# Redesigning a minibinder for an archaeal Roadblock/LAMTOR2 protein

The target is a Roadblock/LAMTOR2 domain-containing protein from Archaea.

Target sequence: MIMSDPKQFDKILTEIIRQDKGIKRVILTDKTGLTIANVSKLAPFPVDTDSIGAIASAVFCASEEQGKNLQIGDLEIVTSEFSDGKIFASACGKGVLSVVSGAEVNIGLIRLVMKKQGKELADELDKFLAVETSTPAKSKELDEEGLKQALEELEKV

Starting binder: MLTPEQIKIIMFQFQRDFEDEKMNRKEQKEVLKKAFKSYKEQGLLSEETEKLFLKIAKEILEAFQ

Predicted complex (target, then binder):
């Protein structure tokens, strides 16, 4: 199994979203914008969650590059303030943690929460991506042709 | 090109969707097959990541639930 508890990221994101009423959505992505986990208080409106994470990751990575070019050190957090809300993005191990909030949220609280819970997320993400499987390279019937044939036979149905 | 880490994330997303939507094995197989074909057609899989995809797909489908 990829992860023994597939809801572990969701549990941590839920801890984040419950820290303040103003936190509306929390998303964990990798640096390329693939969504790993997402928790939201917003109604399941057909907002493309993958798009939200991808854009936040792109903004984060572009800001990182700008900091390098200006030689002002490591990026800690990106804060985007809109008339009706805020978006925060920070590094989370090999990933990016994003928080969407209302306009009236306490920014200092959000930074603290992201730093504290972001460390827990980063640790879990490192475990997940490390995938030092206990399985040797050879496993019973895991050759690629056997699995391909099984998948192809199901297409006949 | 998808990296091994990206494959792990993508397959994790499938695993969670399957559990959240309570998909049966037939439905899970269908989703995984469509994704695999799509990634191959788009040239997104190397020999390594193709093998990784298939290995993880088998593990997901063989998981007892």
């Amino acid at each position: 199994m990829i992860m023994s508890d597939p809801k572990q990221f969701d549990k941590i994101l839920t801890e984040i979203i419950r820290q303040d009423k103003g936190i509306k959505r929390v998303i964990l992505t990798d640096k390329t914008g693939l969504t790993i986990a997402n928790v939201s208080k917003l109604a399941p409106f057909p907002v493309d969650t993958d798009s939200i994470g991808a854009i936040a990751s792109a903004v984060f990575c572009a800001s990182e590059e700008q900091g390098k070019n200006l030689q002002i050190g490591d990026l800690e957090i990106v804060t985007s303030e809109f008339s009706d809300g805020k978006i925060f993005a920070s590094a989370c191990g090999k990933g990016v943690l994003s928080v969407v909030s209302g306009a009236e949220v306490n920014i200092g609280l959000i930074r603290l929460v992201m730093k504290k819970q972001g460390k827990e997320l980063a640790d879990e993400l490192d475990k997940f991506l490390a995938v030092e499987t206990s399985t040797p390279a050879k496993s019973k019937e895991l050759d690629e042709e056997g699995l391909k044939q099984a998948l192809e036979e199901l297409e006949k149905v | 090109m998808l990296t091994p880490e990206q494959i792990k994330i993508i397959m994790f997303q499938f695993q969670r969707d399957f559990e959240d939507e309570k998909m049966n094995r037939k439905e899970q197989k269908e989703v995984l097959k469509k994704a695999f074909k799509s990634y191959k057609e788009q040239g997104l899989l190397s020999e390594e990541t193709e093998k990784l995809f298939l290995k993880i797909a088998k593990e997901i489908l063989e998981a007892f639930q």

All structures and binding outcomes here are computer predictions, not measurements.

## 1. R16D

In the starting binder, our first baseline, Arg16 of helix 1 forms a salt bridge with target Asp10, touches Pro6 and hydrogen-bonds to the Ile36 backbone. Aspartate is predicted to impair binding and is discarded. The mutant has no reliable docking position, probably because a negative charge now faces Asp10.

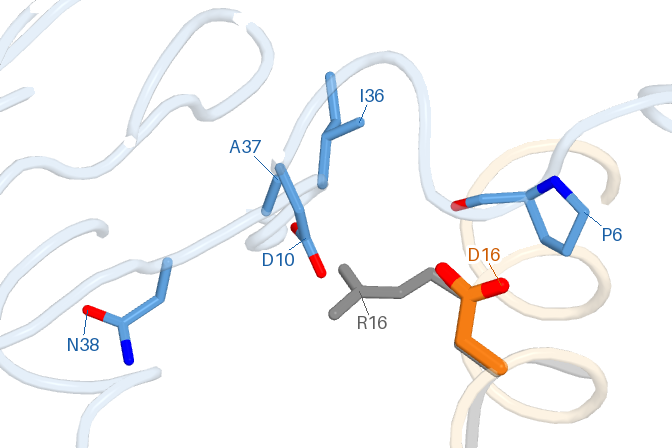
R16D overlaid on the baseline pose, with the old side chain gray, the new one orange and target residues, including Pro6, Asp10 and Ile36, blue. Each close-up shows one of several predicted models, with close polar atoms joined by dashes; some don't hold up in repeat predictions, and the text doesn't count them.

## 2. K26I/L54R

Binder Lys26 (helix 2) grazes target Val157, while Leu54 (helix 3) rests against target Leu147 and Leu151. Predicted binding is essentially unchanged, so the baseline stands. Ile26 has no lasting contact, Arg54 meets target Ala150, and the binder shifts. A new hydrogen bond from its Glu59 to the target's Ile2 backbone may offset the lost packing.

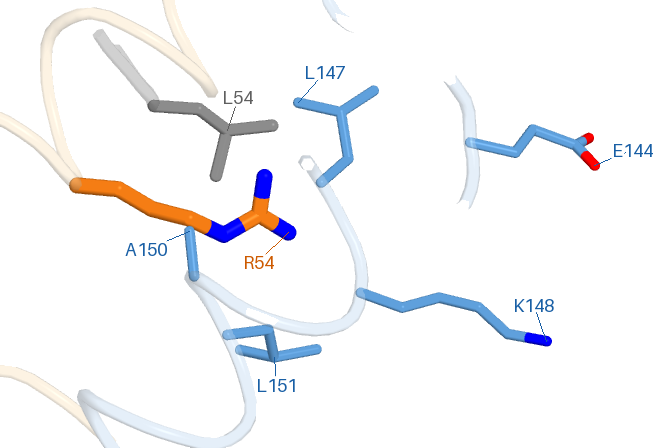
L54R among target Leu147, Ala150 and Leu151.

## 3. F12S/L54W

Phe12 of helix 1 nestles among target Ile2, Met3, Pro6, Phe9, Ile36 and Phe128; binder Leu54 touches target Leu147 and Leu151. This mutant comes out behind in the prediction and is dropped. It cannot be placed with confidence. Small, polar serine probably leaves the hydrophobic patch uncovered, although tryptophan may also contribute.

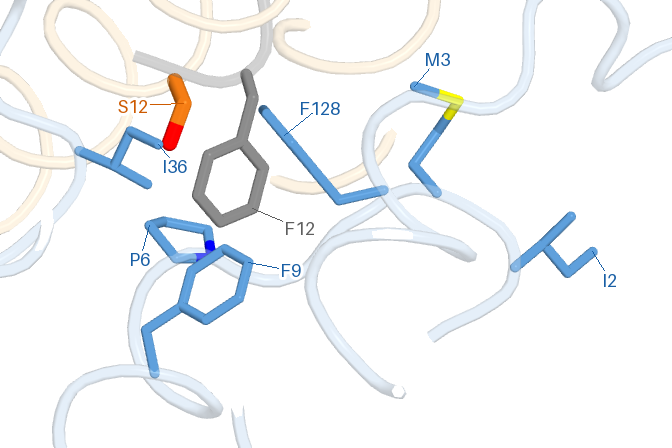
F12S beside target Pro6, Phe9, Ile36 and Phe128.

## 4. E19V

Glu19 of helix 1 only brushes target Pro6. Valine is predicted to improve binding and enters the baseline. It touches Pro6 just as lightly, so the contacts do not explain the gain.

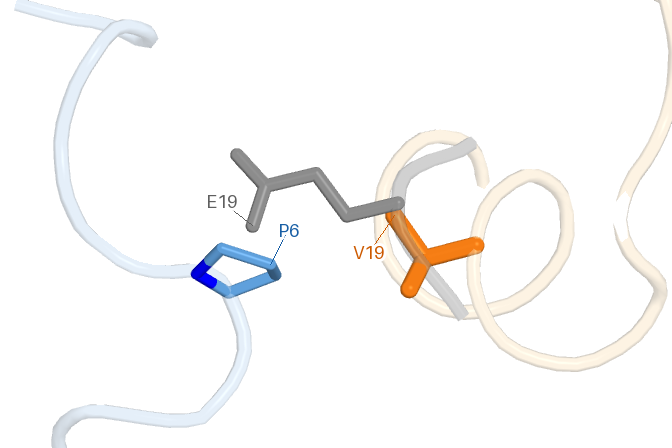
E19V near target Pro6.

## 5. I9S/Q13T/K51V

On helix 1, Ile9 lies against target Asp30, Leu34, Ile36 and Leu129, and Gln13 hydrogen-bonds to the target's Thr35 backbone. Lys51 of helix 3 skims target Leu147. The substitutions are expected to reduce affinity sharply and are rejected. No convincing complex emerges. Serine likely sacrifices hydrophobic packing, and threonine may not reach the backbone, but the three effects cannot be separated.

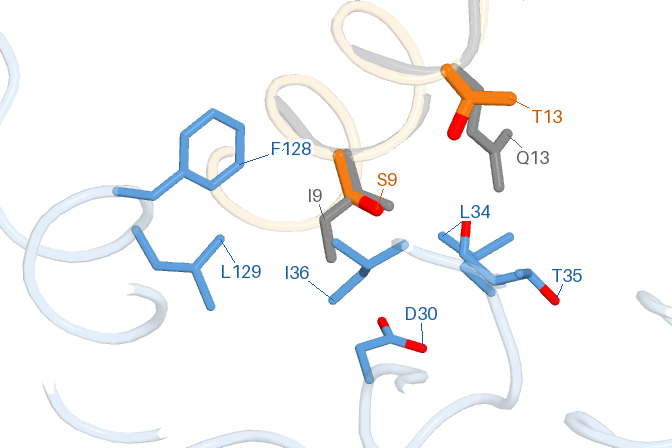
I9S/Q13T overlaid on the baseline pose, with target Leu34, Thr35, Ile36 and Leu129.

## 6. V19M/K33R

Binder Val19 grazes target Pro6, and Lys33 of helix 2 contacts target Leu154, Glu155 and Val157. The prediction is about level, and neither substitution is kept. Met19 reaches target Pro6 and Lys7, whereas Arg33 retains only Leu154, so gains and losses may cancel.

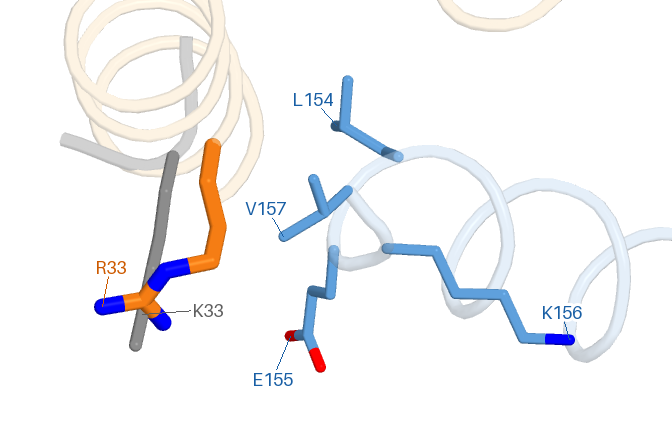
K33R alongside target Leu154, Glu155 and Val157.

## 7. K8I

Lys8 of helix 1 touches target Met1 and Phe128 and hydrogen-bonds to the Leu129 backbone. Isoleucine leaves expected affinity about the same and is not adopted. It lies against target Phe128, Glu132 and Thr133, perhaps making up for the hydrogen bond with new packing.

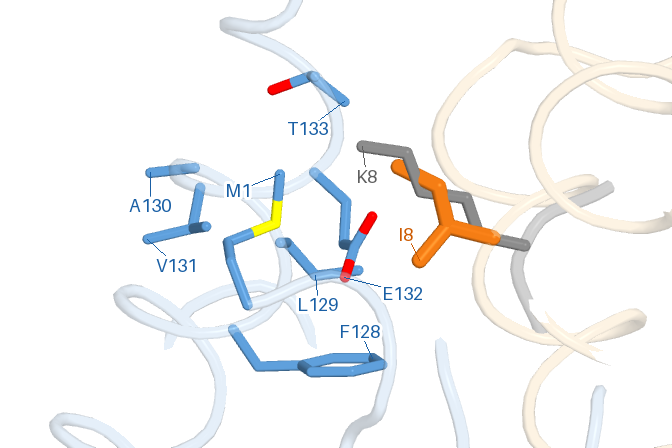
K8I with target Met1, Phe128, Leu129, Glu132 and Thr133.

## 8. F12R/E59D

Binder Phe12 covers target Pro6, Phe9, Ile36 and Phe128, while Glu59 of helix 3 touches target Ile2. The pair is predicted to diminish binding and is set aside. Docking becomes uncertain, plausibly because burying arginine's charge in a hydrophobic patch is costly, though E59D is not tested alone.

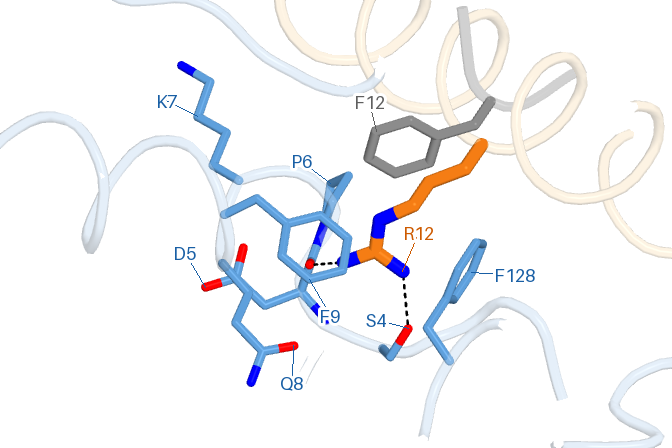
F12R near target Pro6, Phe9 and Phe128.

## 9. E5D/I60L

Glu5 of helix 1 forms a salt bridge with target Lys94 and touches Leu129; Ile60 of helix 3 scarcely reaches target Ile2. The mutant comes out ahead in the prediction and becomes the baseline. Asp5 keeps both contacts, and Leu60 has no stable partner. Elsewhere, binder Lys8 gains packing with target Leu129, and binder Phe12 with target Met3, but other contacts disappear, leaving the cause unclear.

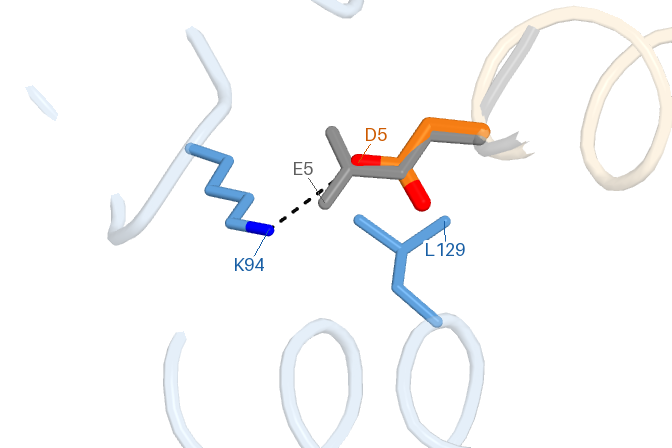
E5D beside target Lys94 and Leu129.

## 10. F12V/K51R/L54F

Binder Phe12 fills its hydrophobic patch, while Lys51 and Leu54 touch target Leu147 and Leu151, respectively. The combination is predicted to impair binding, so the baseline holds. In a shifted pose, Arg51 reaches target Thr135 and Lys140, and Phe54 spreads over target Leu147, Ala150, Leu151 and Leu154. Val12 retains only target Phe128, a loss that probably outweighs those additions.

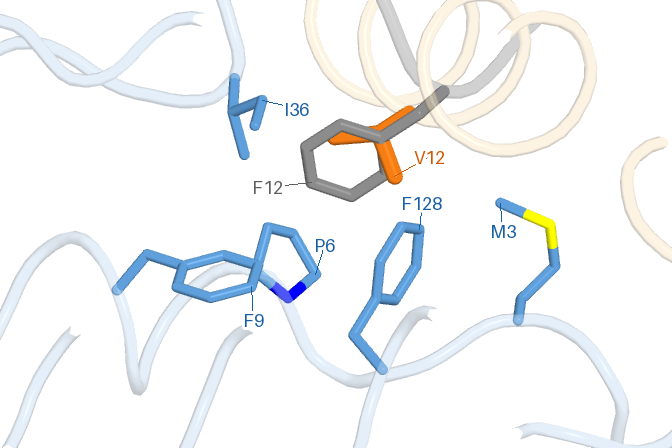
F12V among target Met3, Pro6, Phe9, Ile36 and Phe128.

## 11. L32M/E59N

Leu32 of helix 2 brushes target Leu154, and binder Glu59 touches target Met1 and hydrogen-bonds to its backbone. These substitutions are expected to reduce affinity and are discarded. Met32 remains peripheral, while Asn59 loses hold of the target. The shorter, neutral side chain may suit the target's amino terminus less well.

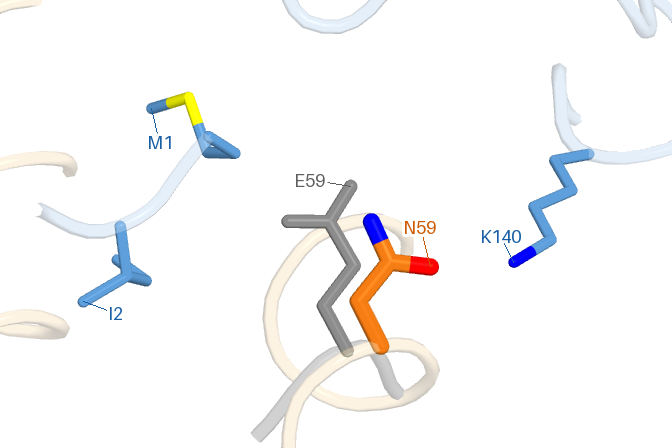
E59N with target Met1, Ile2 and Lys140.

## 12. Q13L/L54Y

Binder Gln13 hydrogen-bonds to the target's Thr35 backbone, and binder Leu54 contacts target Leu151. The mutant falls far behind in the prediction and is rejected. Its placement is unreliable. Leucine's side chain cannot make the hydrogen bond, and tyrosine may crowd its neighbors; either could be responsible.

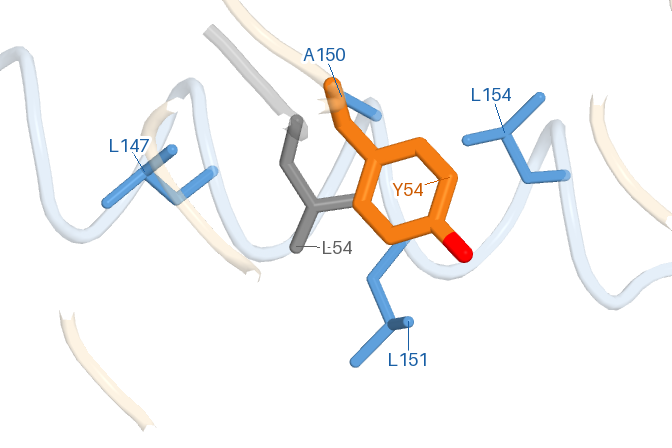
L54Y overlaid on the baseline pose, with target Leu147, Ala150, Leu151 and Leu154.

## 13. K37I/E47A

Neither Lys37 (helix 2) nor Glu47 (helix 3) contacts the target consistently. Replacing both is predicted to boost binding, giving a new baseline. Ile37 meets target Leu151, and Ala47 fits against target Ser139, Lys140 and Glu141. The binder shifts, its Arg25 and Lys29 gaining hydrogen bonds to the backbone of target Val157 and Glu155. Added hydrophobic packing and less repulsion near Glu141 may both help.

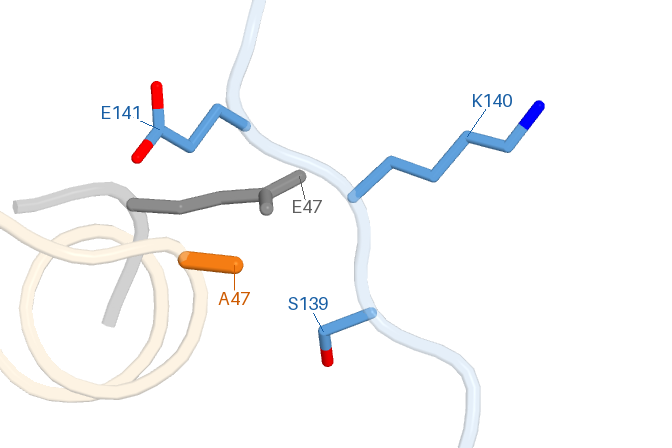
E47A beside target Ser139, Lys140 and Glu141.

## 14. R25H/K51D/K55E

Arg25 of helix 2 hydrogen-bonds to the target's Val157 backbone. On helix 3, Lys51 touches target Thr135 and Ser139, and Lys55 grazes target Ser134. The trio is expected to enhance affinity and is carried forward. His25 preserves its bond, and Asp51 hydrogen-bonds to Ser139. Glu55 touches target Thr133 and bonds to the Ser134 side chain and the backbone of Ser134 and Thr135. Carboxylates accept hydrogen bonds from hydroxyls and backbone amides, which probably suits this target loop.

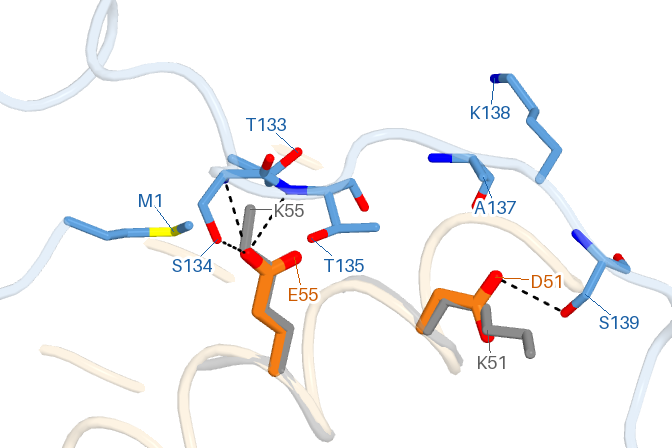
K55E/K51D along target Thr133, Ser134, Thr135 and Ser139.

## 15. D20E/K40V

Asp20 of helix 1 forms a salt bridge with target Lys7. Lys40 of helix 2 lies across target Leu142 and Leu147, hydrogen-bonding to the Leu142 backbone. The mutant comes out behind in the prediction and is dropped. Glu20 loses the bridge despite keeping its charge, and Val40 reaches only Leu147, suggesting that side-chain length matters at one or both sites.

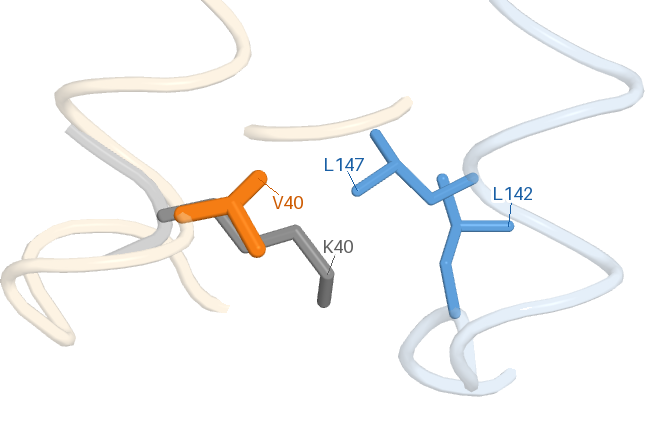
K40V near target Leu142 and Leu147.

## 16. R16Y/Q65L

Binder Arg16 pairs with target Asp10, close to the like charge of Lys7; the binder's terminal Gln65 hydrogen-bonds to the target's Val157 backbone. The substitutions are predicted to diminish binding greatly and are rejected. Tyr16 touches Lys7 and hydrogen-bonds to Asp10, while Leu65 disengages. Binder Asp20 also loses its bridge to Lys7, and a neutral hydrogen bond probably cannot replace this charge pairing.

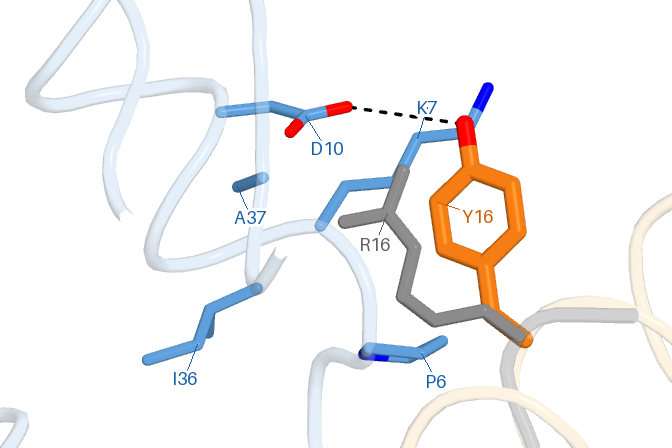
R16Y with target Pro6, Lys7 and Asp10.

## 17. S46N

Ser46, in a binder loop, lightly touches target Glu141. Asparagine makes no appreciable difference to predicted binding and is not kept. Its contact is equally faint, consistent with a position at the interface's edge.

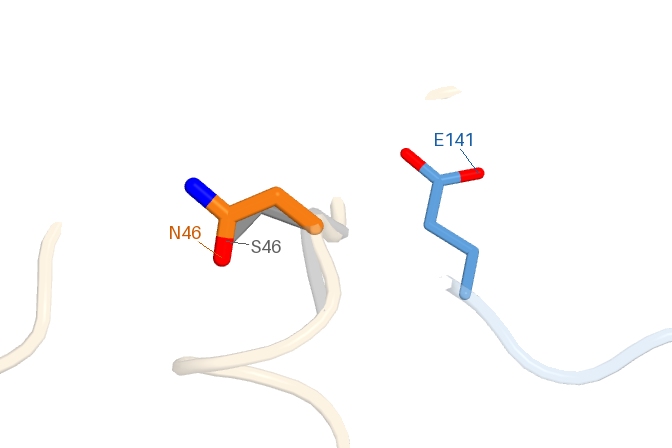
S46N near target Glu141.

## The resulting design

Mutant 14 is the best design, far ahead of the start in the prediction and with a confidently modelled interface. It carries E5D/E19V/R25H/K37I/E47A/K51D/K55E/I60L.

Final binder: MLTPDQIKIIMFQFQRDFVDEKMNHKEQKEVLKKAFISYKEQGLLSAETEDLFLEIAKELLEAFQ

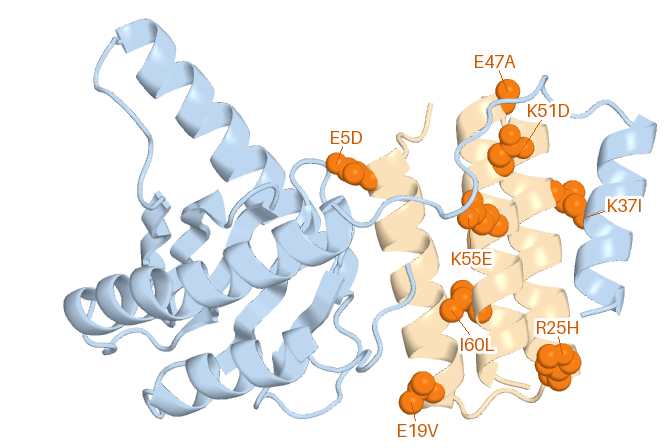
The final complex, with the target pale blue, the binder pale orange and side chains that differ from the start as orange spheres.

## What this target wants from a binder

On binder helix 1, the predictions favor a hydrophobic center: Phe12 against target Phe9, Ile36 and Phe128, and Ile9 against target Leu34 and Leu129. Around it, binder Gln13 bonds to the target backbone, while Asp5, Arg16 and Asp20 pair with target Lys94, Asp10 and Lys7, respectively. Valine is preferred to glutamate at binder position 19.

On helices 2 and 3, they favor hydrophobic Ile37, long Lys40 and small Ala47 against the target's carboxy-terminal region, acidic Asp51 and Glu55 beside its serine- and threonine-rich loop, and Glu59 near its amino terminus. Most of these preferences are inferred from combined substitutions.

The predictions directly disfavor aspartate at binder position 16. Every mutant that replaces Ile9, Phe12 or Gln13, or puts an aromatic ring at 54, also falls behind, although those rings always accompany a substitution at 12 or 13 and may not be harmful themselves.